# A helical minibinder against a DUF3006 protein

The starting design is a 93-residue minibinder that rests three helices against its target, a DUF3006 domain-containing protein from Oscillospiraceae.

Target sequence: MPEHNGKAGFVMTMILDRFEGDYAVLEISDETGSVLYKNLPADWLPEDAAEGDVLVKAEGRYAIDSYETEKRRAAAAEKLRAVQGEA

Starting binder: SSAEERQFLEAVRKLAERAAESGSPAEVAVKIRNIGLFTMYFEPGLSDLSKKIRKLAERAASEIGSGESAEEFNQRFSREATAIIDEELEANQ

The predicted pose of the binder on its target:
């Protein structure tokens, strides 16, 4: 197993990439950087799910991980400022 | 505002153009995915642009290992990402 597995454990990350009509497209990545995409009926997601939200599957249902969603949004905002040269 | 948006678009265009220099198709796919993320959070006016980039990132991920050489793959996806951003820059005149 890769070195980064020897620590906090192995984590798969699910992000709501976008909606396409009646379907939601999820982006699923692992700690190695591998990314795959999965389509689901949009009504399997919480009614308030938005593009960019981090999702978890618990008890057979998808839910929004608000902590990870805000954490990733903040990280993206920080990187965006670096791209703009306003750090 | 419009000047900030143009400056941002020129910055991500450069990232998209430089993606052709990546060492692998997986690296290009990640770079395009990141541009999709940056454009999603920059401002609501770029939501259509961002969705186009995110769809391109999905396609790139799906075509890894398609038999195309890494150089051909990297050049093609870099050019496609750049073209999407150029359409937005042109529309912002």
């Amino acid at each position: 197993m890769p070195e980064h597995n020897g620590k906090a454990g192995f984590v798969m990350t699910m992000i709501l990439d976008r909606f396409e009509g009646d379907y939601a497209v999820l982006e699923i990545s692992d700690e190695t950087g591998s990314v795959l995409y999965k389509n689901l009926p949009a009504d399997w997601l919480p009614e308030d799910a938005a593009e960019g939200d981090v999702l978890v599957k618990a008890e057979g249902r998808y839910a929004i991980d608000s902590y990870e969603t805000e954490k990733r949004r903040a990280a993206a905002a920080e990187k965006l400022r670096a791209v703009q040269g306003e750090a | 505002s419009s000047a900030e948006e143009r400056q941002f678009l020129e910055a991500v265009r450069k990232l998209a153009e430089r993606a052709a220099e990546s060492g692998s198709p997986a690296e290009v796919a990640v770079k395009i995915r990141n541009i999709g993320l940056f454009t999603m959070y920059f401002e609501p006016g770029l939501s259509d642009l961002s969705k186009k980039i995110r769809k391109l990132a999905e396609r790139a991920a799906s075509e890894i290992g398609s038999g195309e050489s890494a150089e051909e793959f990297n050049q093609r996806f870099s050019r496609e990402a750049t073209a999407i951003i150029d359409e937005e820059l042109e529309a912002n005149q």

Binder helices 1 and 2 lay mostly hydrophobic side chains along a target helix, reaching Ala76, Leu80 and Val83. Helix 3 faces the target's strands and a nearby loop, where it meets the charged Asp17, Arg18, Glu20 and Glu51. All structures and changes in binding described here are computed predictions, unconfirmed by measurement. Each round edits the parent, meaning the best design so far.

## The target helix and the interface rim

Round 1 combines Tyr41→Gly and Phe42→Glu, and the variant is predicted to bind much more weakly. In the parent, these helix 2 rings cover the target helix, Tyr41 against Arg73 and Ala76, Phe42 against Leu80 and Gln84. The variant has no reliable docked position. Removing a ring and putting a charge beside a leucine could each be costly, but their effects cannot be separated.

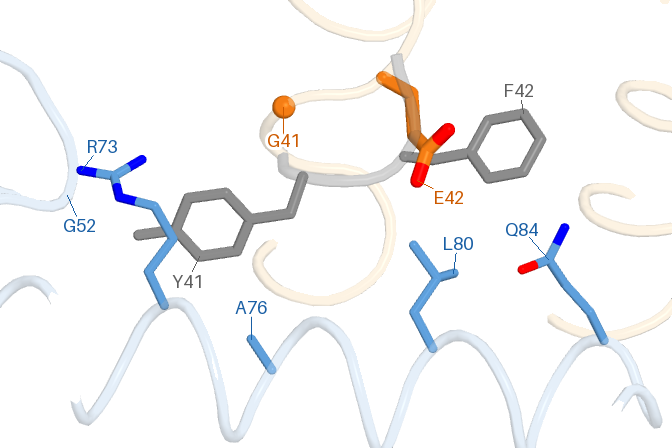
Tyr41→Gly and Phe42→Glu overlaid on the parent's pose near target Arg73, Ala76 and Leu80, with old side chains gray, new ones orange and target residues blue. Dashes in these pictures mark polar contacts in a single prediction; the discussion ignores those that don't recur across predictions.

Round 2 brings Gln7→Leu and Ala61→Gln, which together are predicted to tighten binding. Position 7, in helix 1, gives up a faint contact with target Gln84. On helix 3, Ala61 reaches only target Tyr37, while the longer glutamine also lies against Val35. That wider coverage may help, though neither edit is tested alone. Both pass into the new parent.

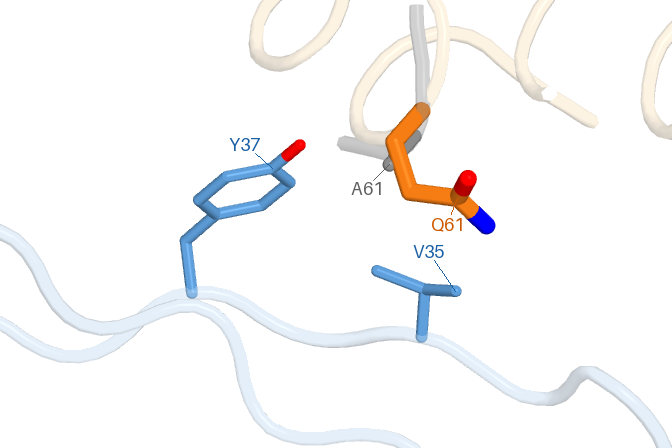
Ala61→Gln beside target Val35 and Tyr37.

In round 3, Ile64→Leu leaves predicted binding about the same. Neither isomer makes lasting contact with the target from this binder loop, and the parent stands.

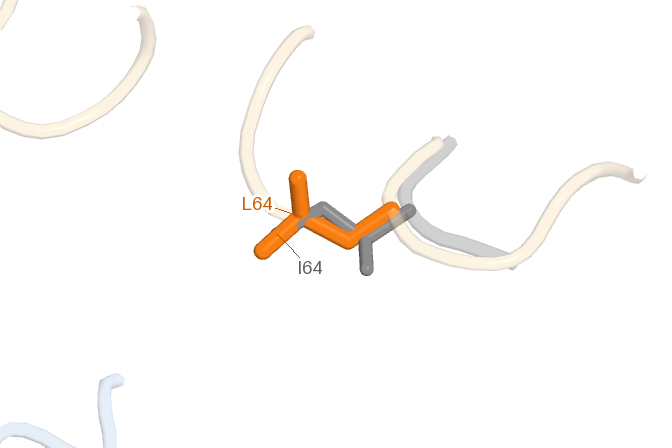
Ile64→Leu, with no target residue near enough to draw.

## The strands and their neighbors

Round 4 pairs Leu37→Phe with Lys51→Ser, and predicted binding is much weaker. Leu37, in helix 2, touches target Arg72 and Ala76, but phenylalanine keeps only Arg72. Lys51, in helix 3, lies along target Arg18, hydrogen-bonds to the Phe19 backbone and forms a salt bridge with Glu51; the short, neutral serine merely grazes Arg18. Either loss could matter, and both edits are dropped.

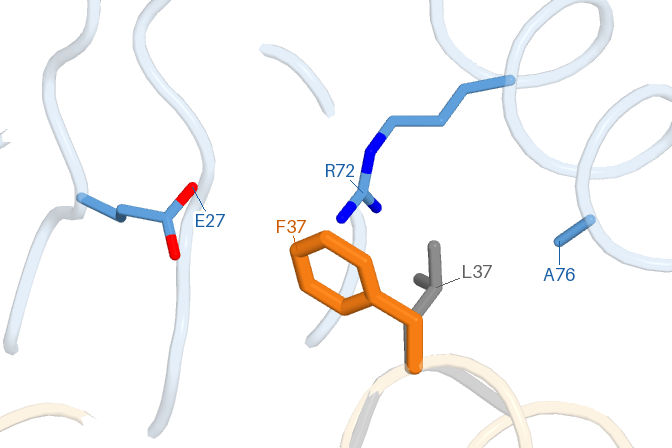
Leu37→Phe among target Glu27, Arg72 and Ala76.

With Glu58→Asp alone, round 5 is predicted to bind far more weakly. Glu58, in helix 3, forms a salt bridge with target Arg18 and rests against Tyr37, whereas the aspartate variant cannot be placed on the target with confidence. The charge is unchanged, so the likely problem is reach: aspartate is one methylene shorter. Glu58 stays.

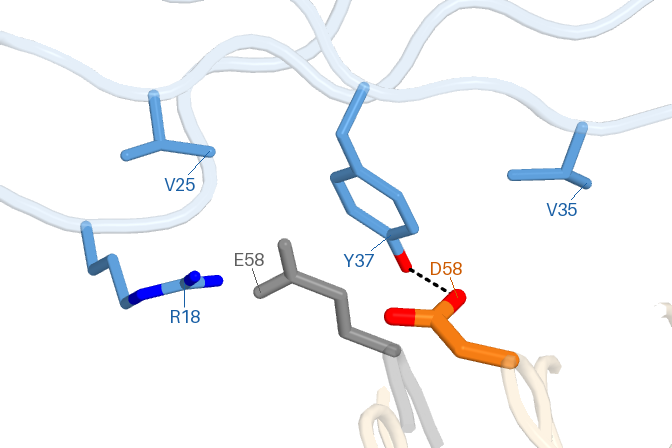
Glu58→Asp near target Arg18, Val25 and Tyr37.

Round 6 tries Arg33→Lys with Gln61→Val and is predicted to bind about as tightly as the parent. Lysine preserves helix 2's salt bridge to target Glu27 and sheds arginine's close approach to the like-charged Arg72. Valine covers target Val35 and Tyr37, as glutamine does. Neither edit is kept.

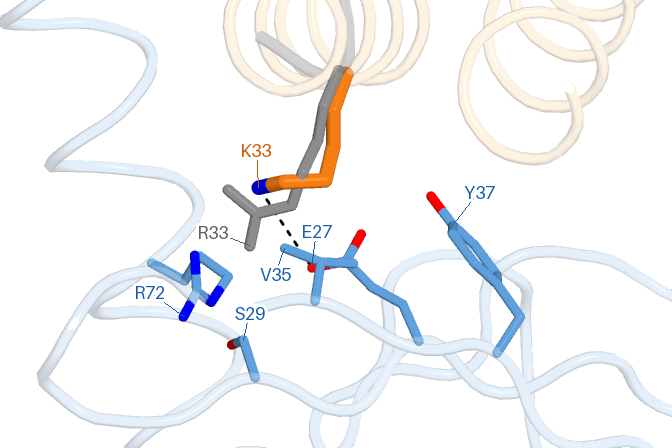
Arg33→Lys near target Glu27, Tyr37 and Arg72.

## Helix 2 and the charges around it

Round 7 introduces Phe42→Val and Glu43→Gln, giving tighter predicted binding. In this parent Phe42 touches only target Leu80, while valine nestles against Ala76, Ala77 and Leu80. Loop position 43 has no lasting contact in either form. Elsewhere, binder Leu37 shifts from target Ala76 to Ile15, Tyr41 gains Gly52, and the binder's own Arg18 pairs with target Glu86. A smaller side chain may let the helices settle together, although removing a negative charge could also help. Both edits are carried forward.

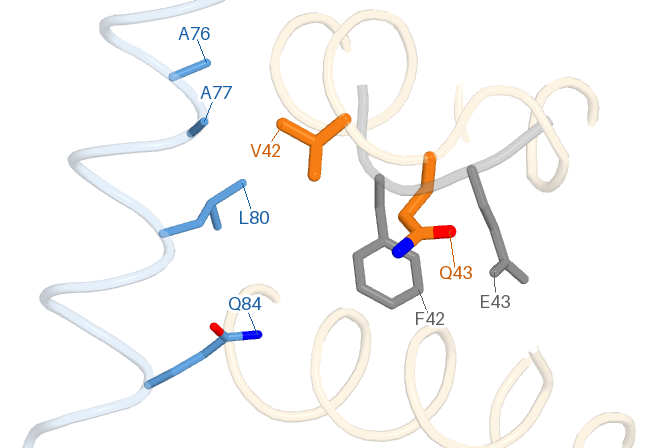
Phe42→Val and Glu43→Gln, with target Ala76, Ala77, Leu80 and Gln84.

Round 8 makes the edit Lys55→Trp, and binding is predicted to weaken greatly. Lys55, in helix 3, runs along target Arg18 and forms a salt bridge with Glu20; the bulky, neutral tryptophan holds neither. Binder Lys51 also loses target Arg18 and Glu51, and Gln61 leaves Tyr37. Binder Arg54 gains a salt bridge to Asp17, apparently too little to compensate. The parent keeps lysine.

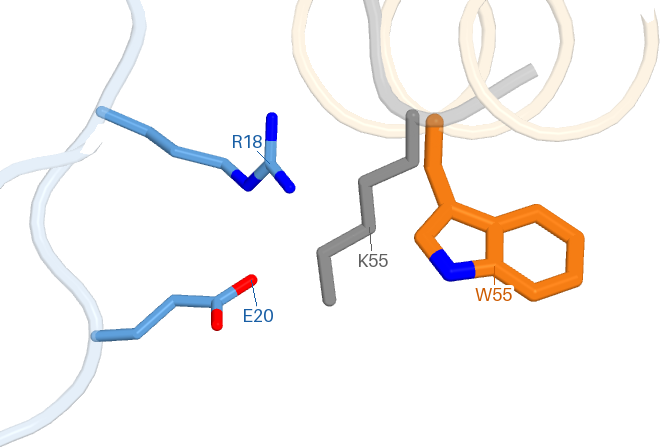
Lys55→Trp beside target Arg18 and Glu20.

Round 9 tests Arg33→Lys by itself, with no appreciable change in predicted binding. The salt bridge to target Glu27 again survives, and easing the crowding with Arg72 brings no evident benefit. Arginine remains.

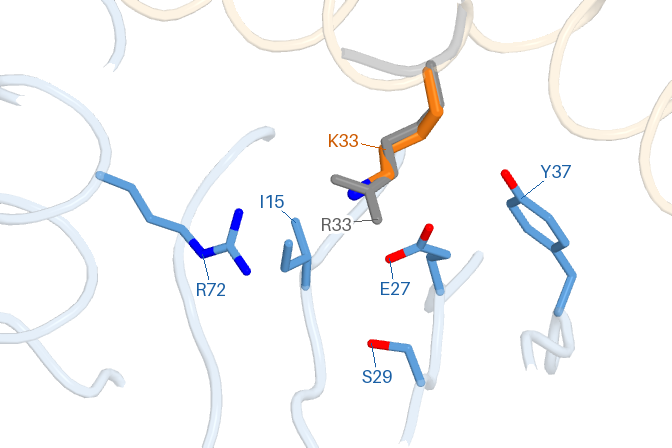
Arg33→Lys among target Ile15, Glu27 and Arg72.

## Along helix 3

In round 10, Val42→Arg and Gln61→Trp yield a design predicted to bind much more weakly. Arginine keeps target Ala77 and Leu80 but loses Ala76, and brings a charge to a nonpolar patch. Tryptophan still covers target Val35 and Tyr37, while binder Lys55 loses its salt bridge to Glu20. Either large side chain might displace the binder, and neither is retained.

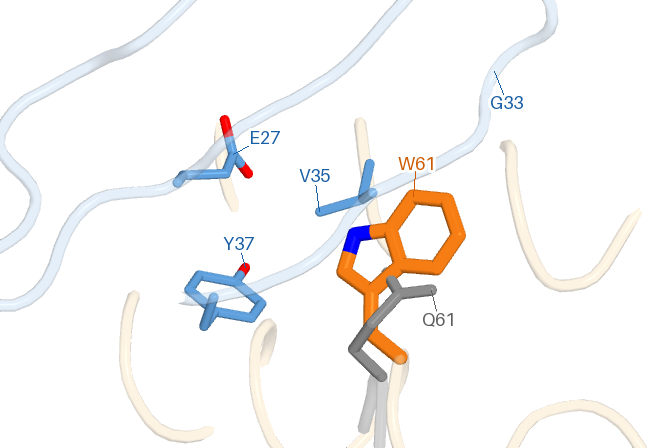
Gln61→Trp near target Gly33, Val35 and Tyr37.

Round 11 combines binder Arg18→Ser with Glu58→Lys, and predicted binding falls sharply. Serine gives up helix 1's salt bridge to target Glu86. Lys58 still touches target Tyr37 but now puts a positive charge beside target Arg18, and binder Lys55 parts from Glu20. Turning attraction into repulsion is a plausible cause, though the edit is not isolated. The parent is unchanged.

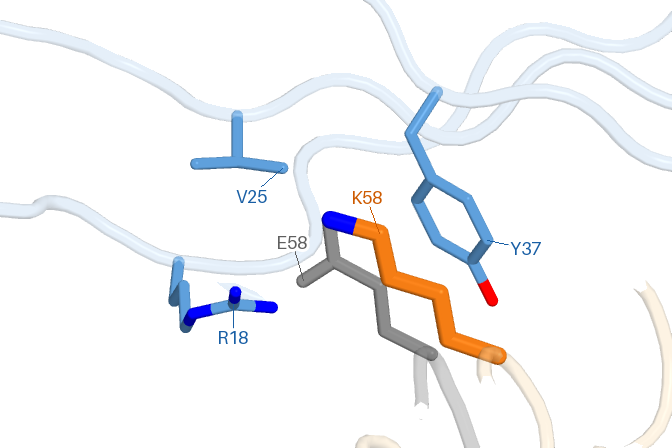
Glu58→Lys facing target Arg18, Val25 and Tyr37.

Gln61→Asn, in round 12, is predicted to bind about equally well. The shorter amide keeps target Val35 and Tyr37 and adds a hydrogen bond to the Val35 backbone. A new hydrogen bond need not be a net gain, since it often replaces one to water. Glutamine stays.

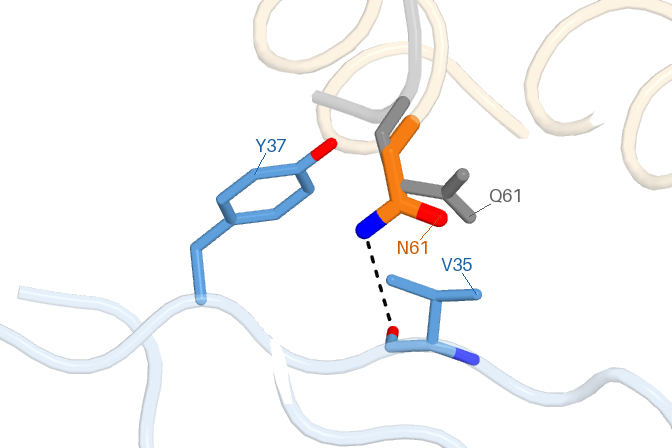
Gln61→Asn against target Val35 and Tyr37.

Round 13 joins Leu37→Ile to Glu58→Tyr and is predicted to bind far more weakly. Leucine sits against target Ile15, whereas isoleucine only brushes Ile15 and Glu27. Tyr58 keeps target Tyr37 but loses the salt bridge to Arg18, and binder Lys55 lets go of Arg18 and Glu20. Both edits are discarded. Leu37→Ile may contribute, but the result fits a need for a long acidic side chain at position 58.

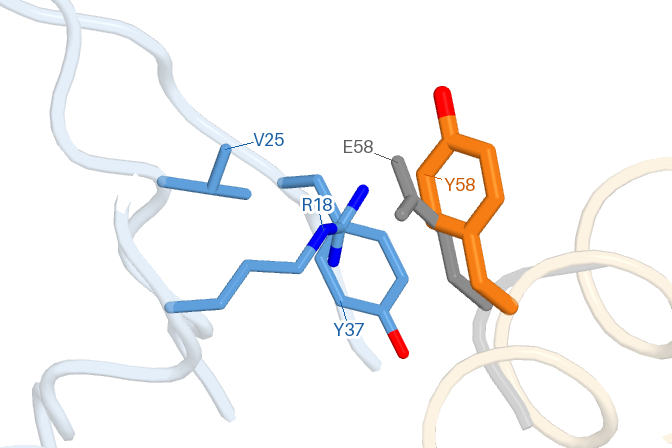
Glu58→Tyr near target Arg18, Val25 and Tyr37.

For round 14, binder Arg18→His and Lys55→Arg leave predicted binding essentially level. Histidine loses the salt bridge to target Glu86. Arg55 brings like charges close at target Arg18, yet keeps both that contact and the salt bridge to Glu20. Set beside tryptophan, this suggests that position 55 needs a long, positive side chain. The parent stands.

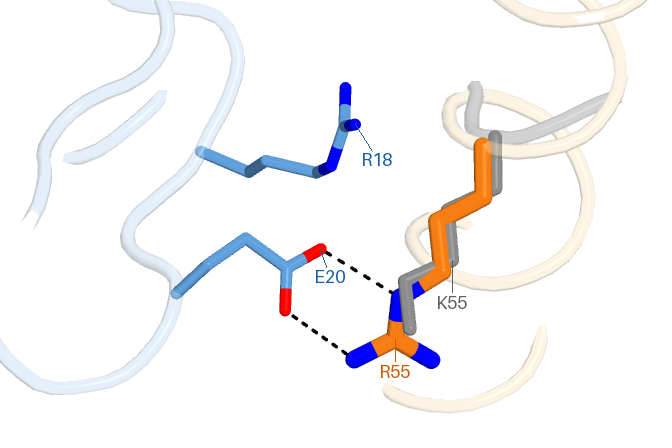
Lys55→Arg with target Arg18 and Glu20.

## Helix 1 and the target helix

Round 15 makes Ala11→Tyr and Tyr41→Trp, and predicted binding is similar to the parent's. Ala11 touches target Val83 and Gln84; tyrosine keeps only Val83. Trp41 retains tyrosine's hydrogen bond to the target Gly52 backbone and its packing against Arg72, Arg73 and Ala76. It adds Ile15 but loses a backbone hydrogen bond to Arg73, while binder Leu15 and Arg18 lose Val83 and Glu86, respectively. Gains and losses may cancel, and neither edit is adopted.

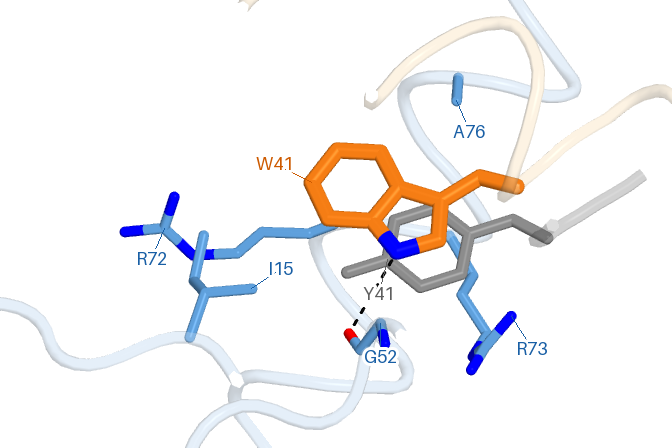
Tyr41→Trp among target Ile15, Gly52, Arg72, Arg73 and Ala76.

Round 16 changes Phe8→Val, and the variant is predicted to bind more tightly. Phe8 rests on target Leu80, while valine only skims Leu80 and Gln84. Binder Val12, a helical turn along, now reaches Leu80, and Met40 loses Gly52. These contacts do not fully explain the gain, but removing the ring may let helix 1 sit more comfortably. This becomes the parent.

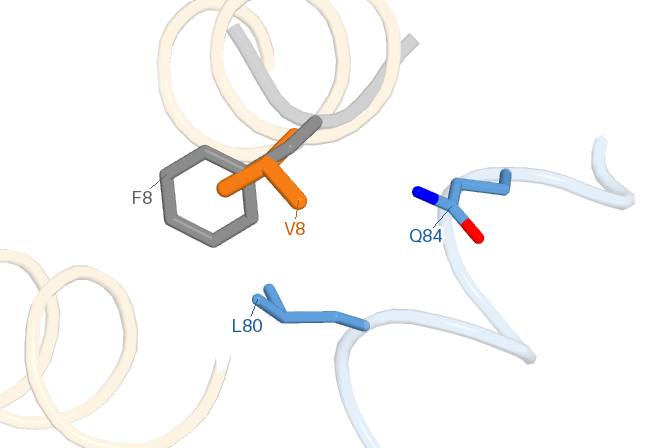
Phe8→Val near target Leu80 and Gln84.

In round 17, binder Arg18→Gln makes little difference to predicted binding. Its salt bridge with target Glu86 dwindles to a light touch, so this pairing appears dispensable, in keeping with the histidine variant. The edit is not kept.

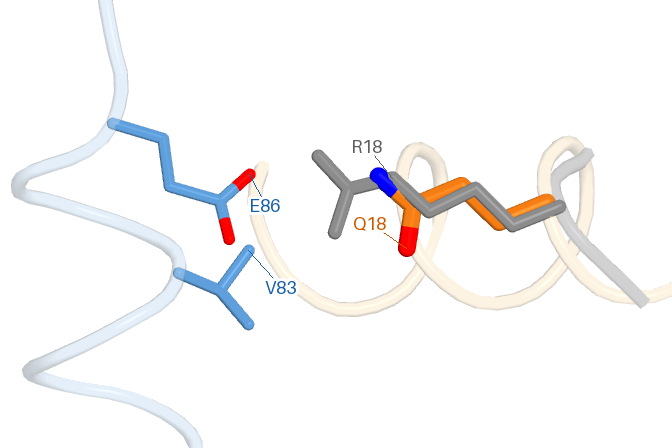
Binder Arg18→Gln near target Val83 and Glu86.

## What the target wants

The best design comes from round 16 and carries Gln7→Leu, Phe8→Val, Phe42→Val, Glu43→Gln and Ala61→Gln. Its interface is modelled with confidence, and it is predicted to bind much more tightly than the starting design.

Final binder: SSAEERLVLEAVRKLAERAAESGSPAEVAVKIRNIGLFTMYVQPGLSDLSKKIRKLAERAQSEIGSGESAEEFNQRFSREATAIIDEELEANQ

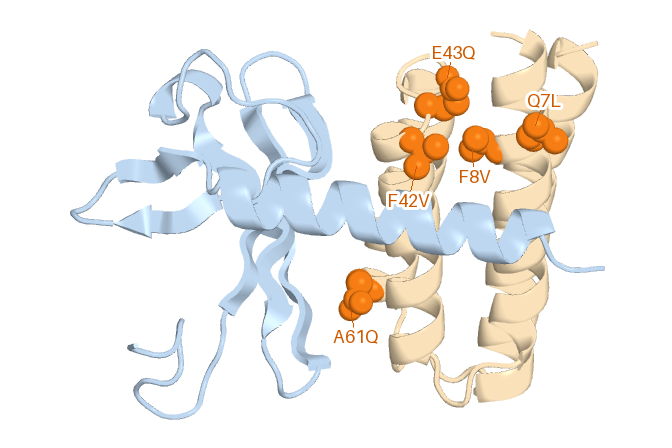
The final complex, with the target pale blue, the binder pale orange and side chains that differ from the start shown as orange spheres.

Along the target helix, the predictions favor compact hydrophobic side chains near Leu80: valine at binder position 8 and, on the evidence of paired edits, at 42. Position 41 appears to suit a large aromatic that can hydrogen-bond to the target Gly52 backbone. Leucine is the safest choice at 37, although its replacements are never tested alone.

Across the strands, the predictions favor matching both charge and reach: glutamate at binder position 58 for target Arg18, lysine or arginine at 55 for Glu20, and probably lysine at 51 for Glu51. Binder Arg54, never edited, also pairs with Glu51. There is more freedom at 33, where lysine or arginine serves target Glu27, and at 61, where glutamine, asparagine or valine covers Val35 and Tyr37.

The clearest things to avoid are shortening Glu58 and putting tryptophan at 55. Paired edits also caution against a neutral or positive residue at 58, glycine at 41, a charge at 42 and tryptophan at 61.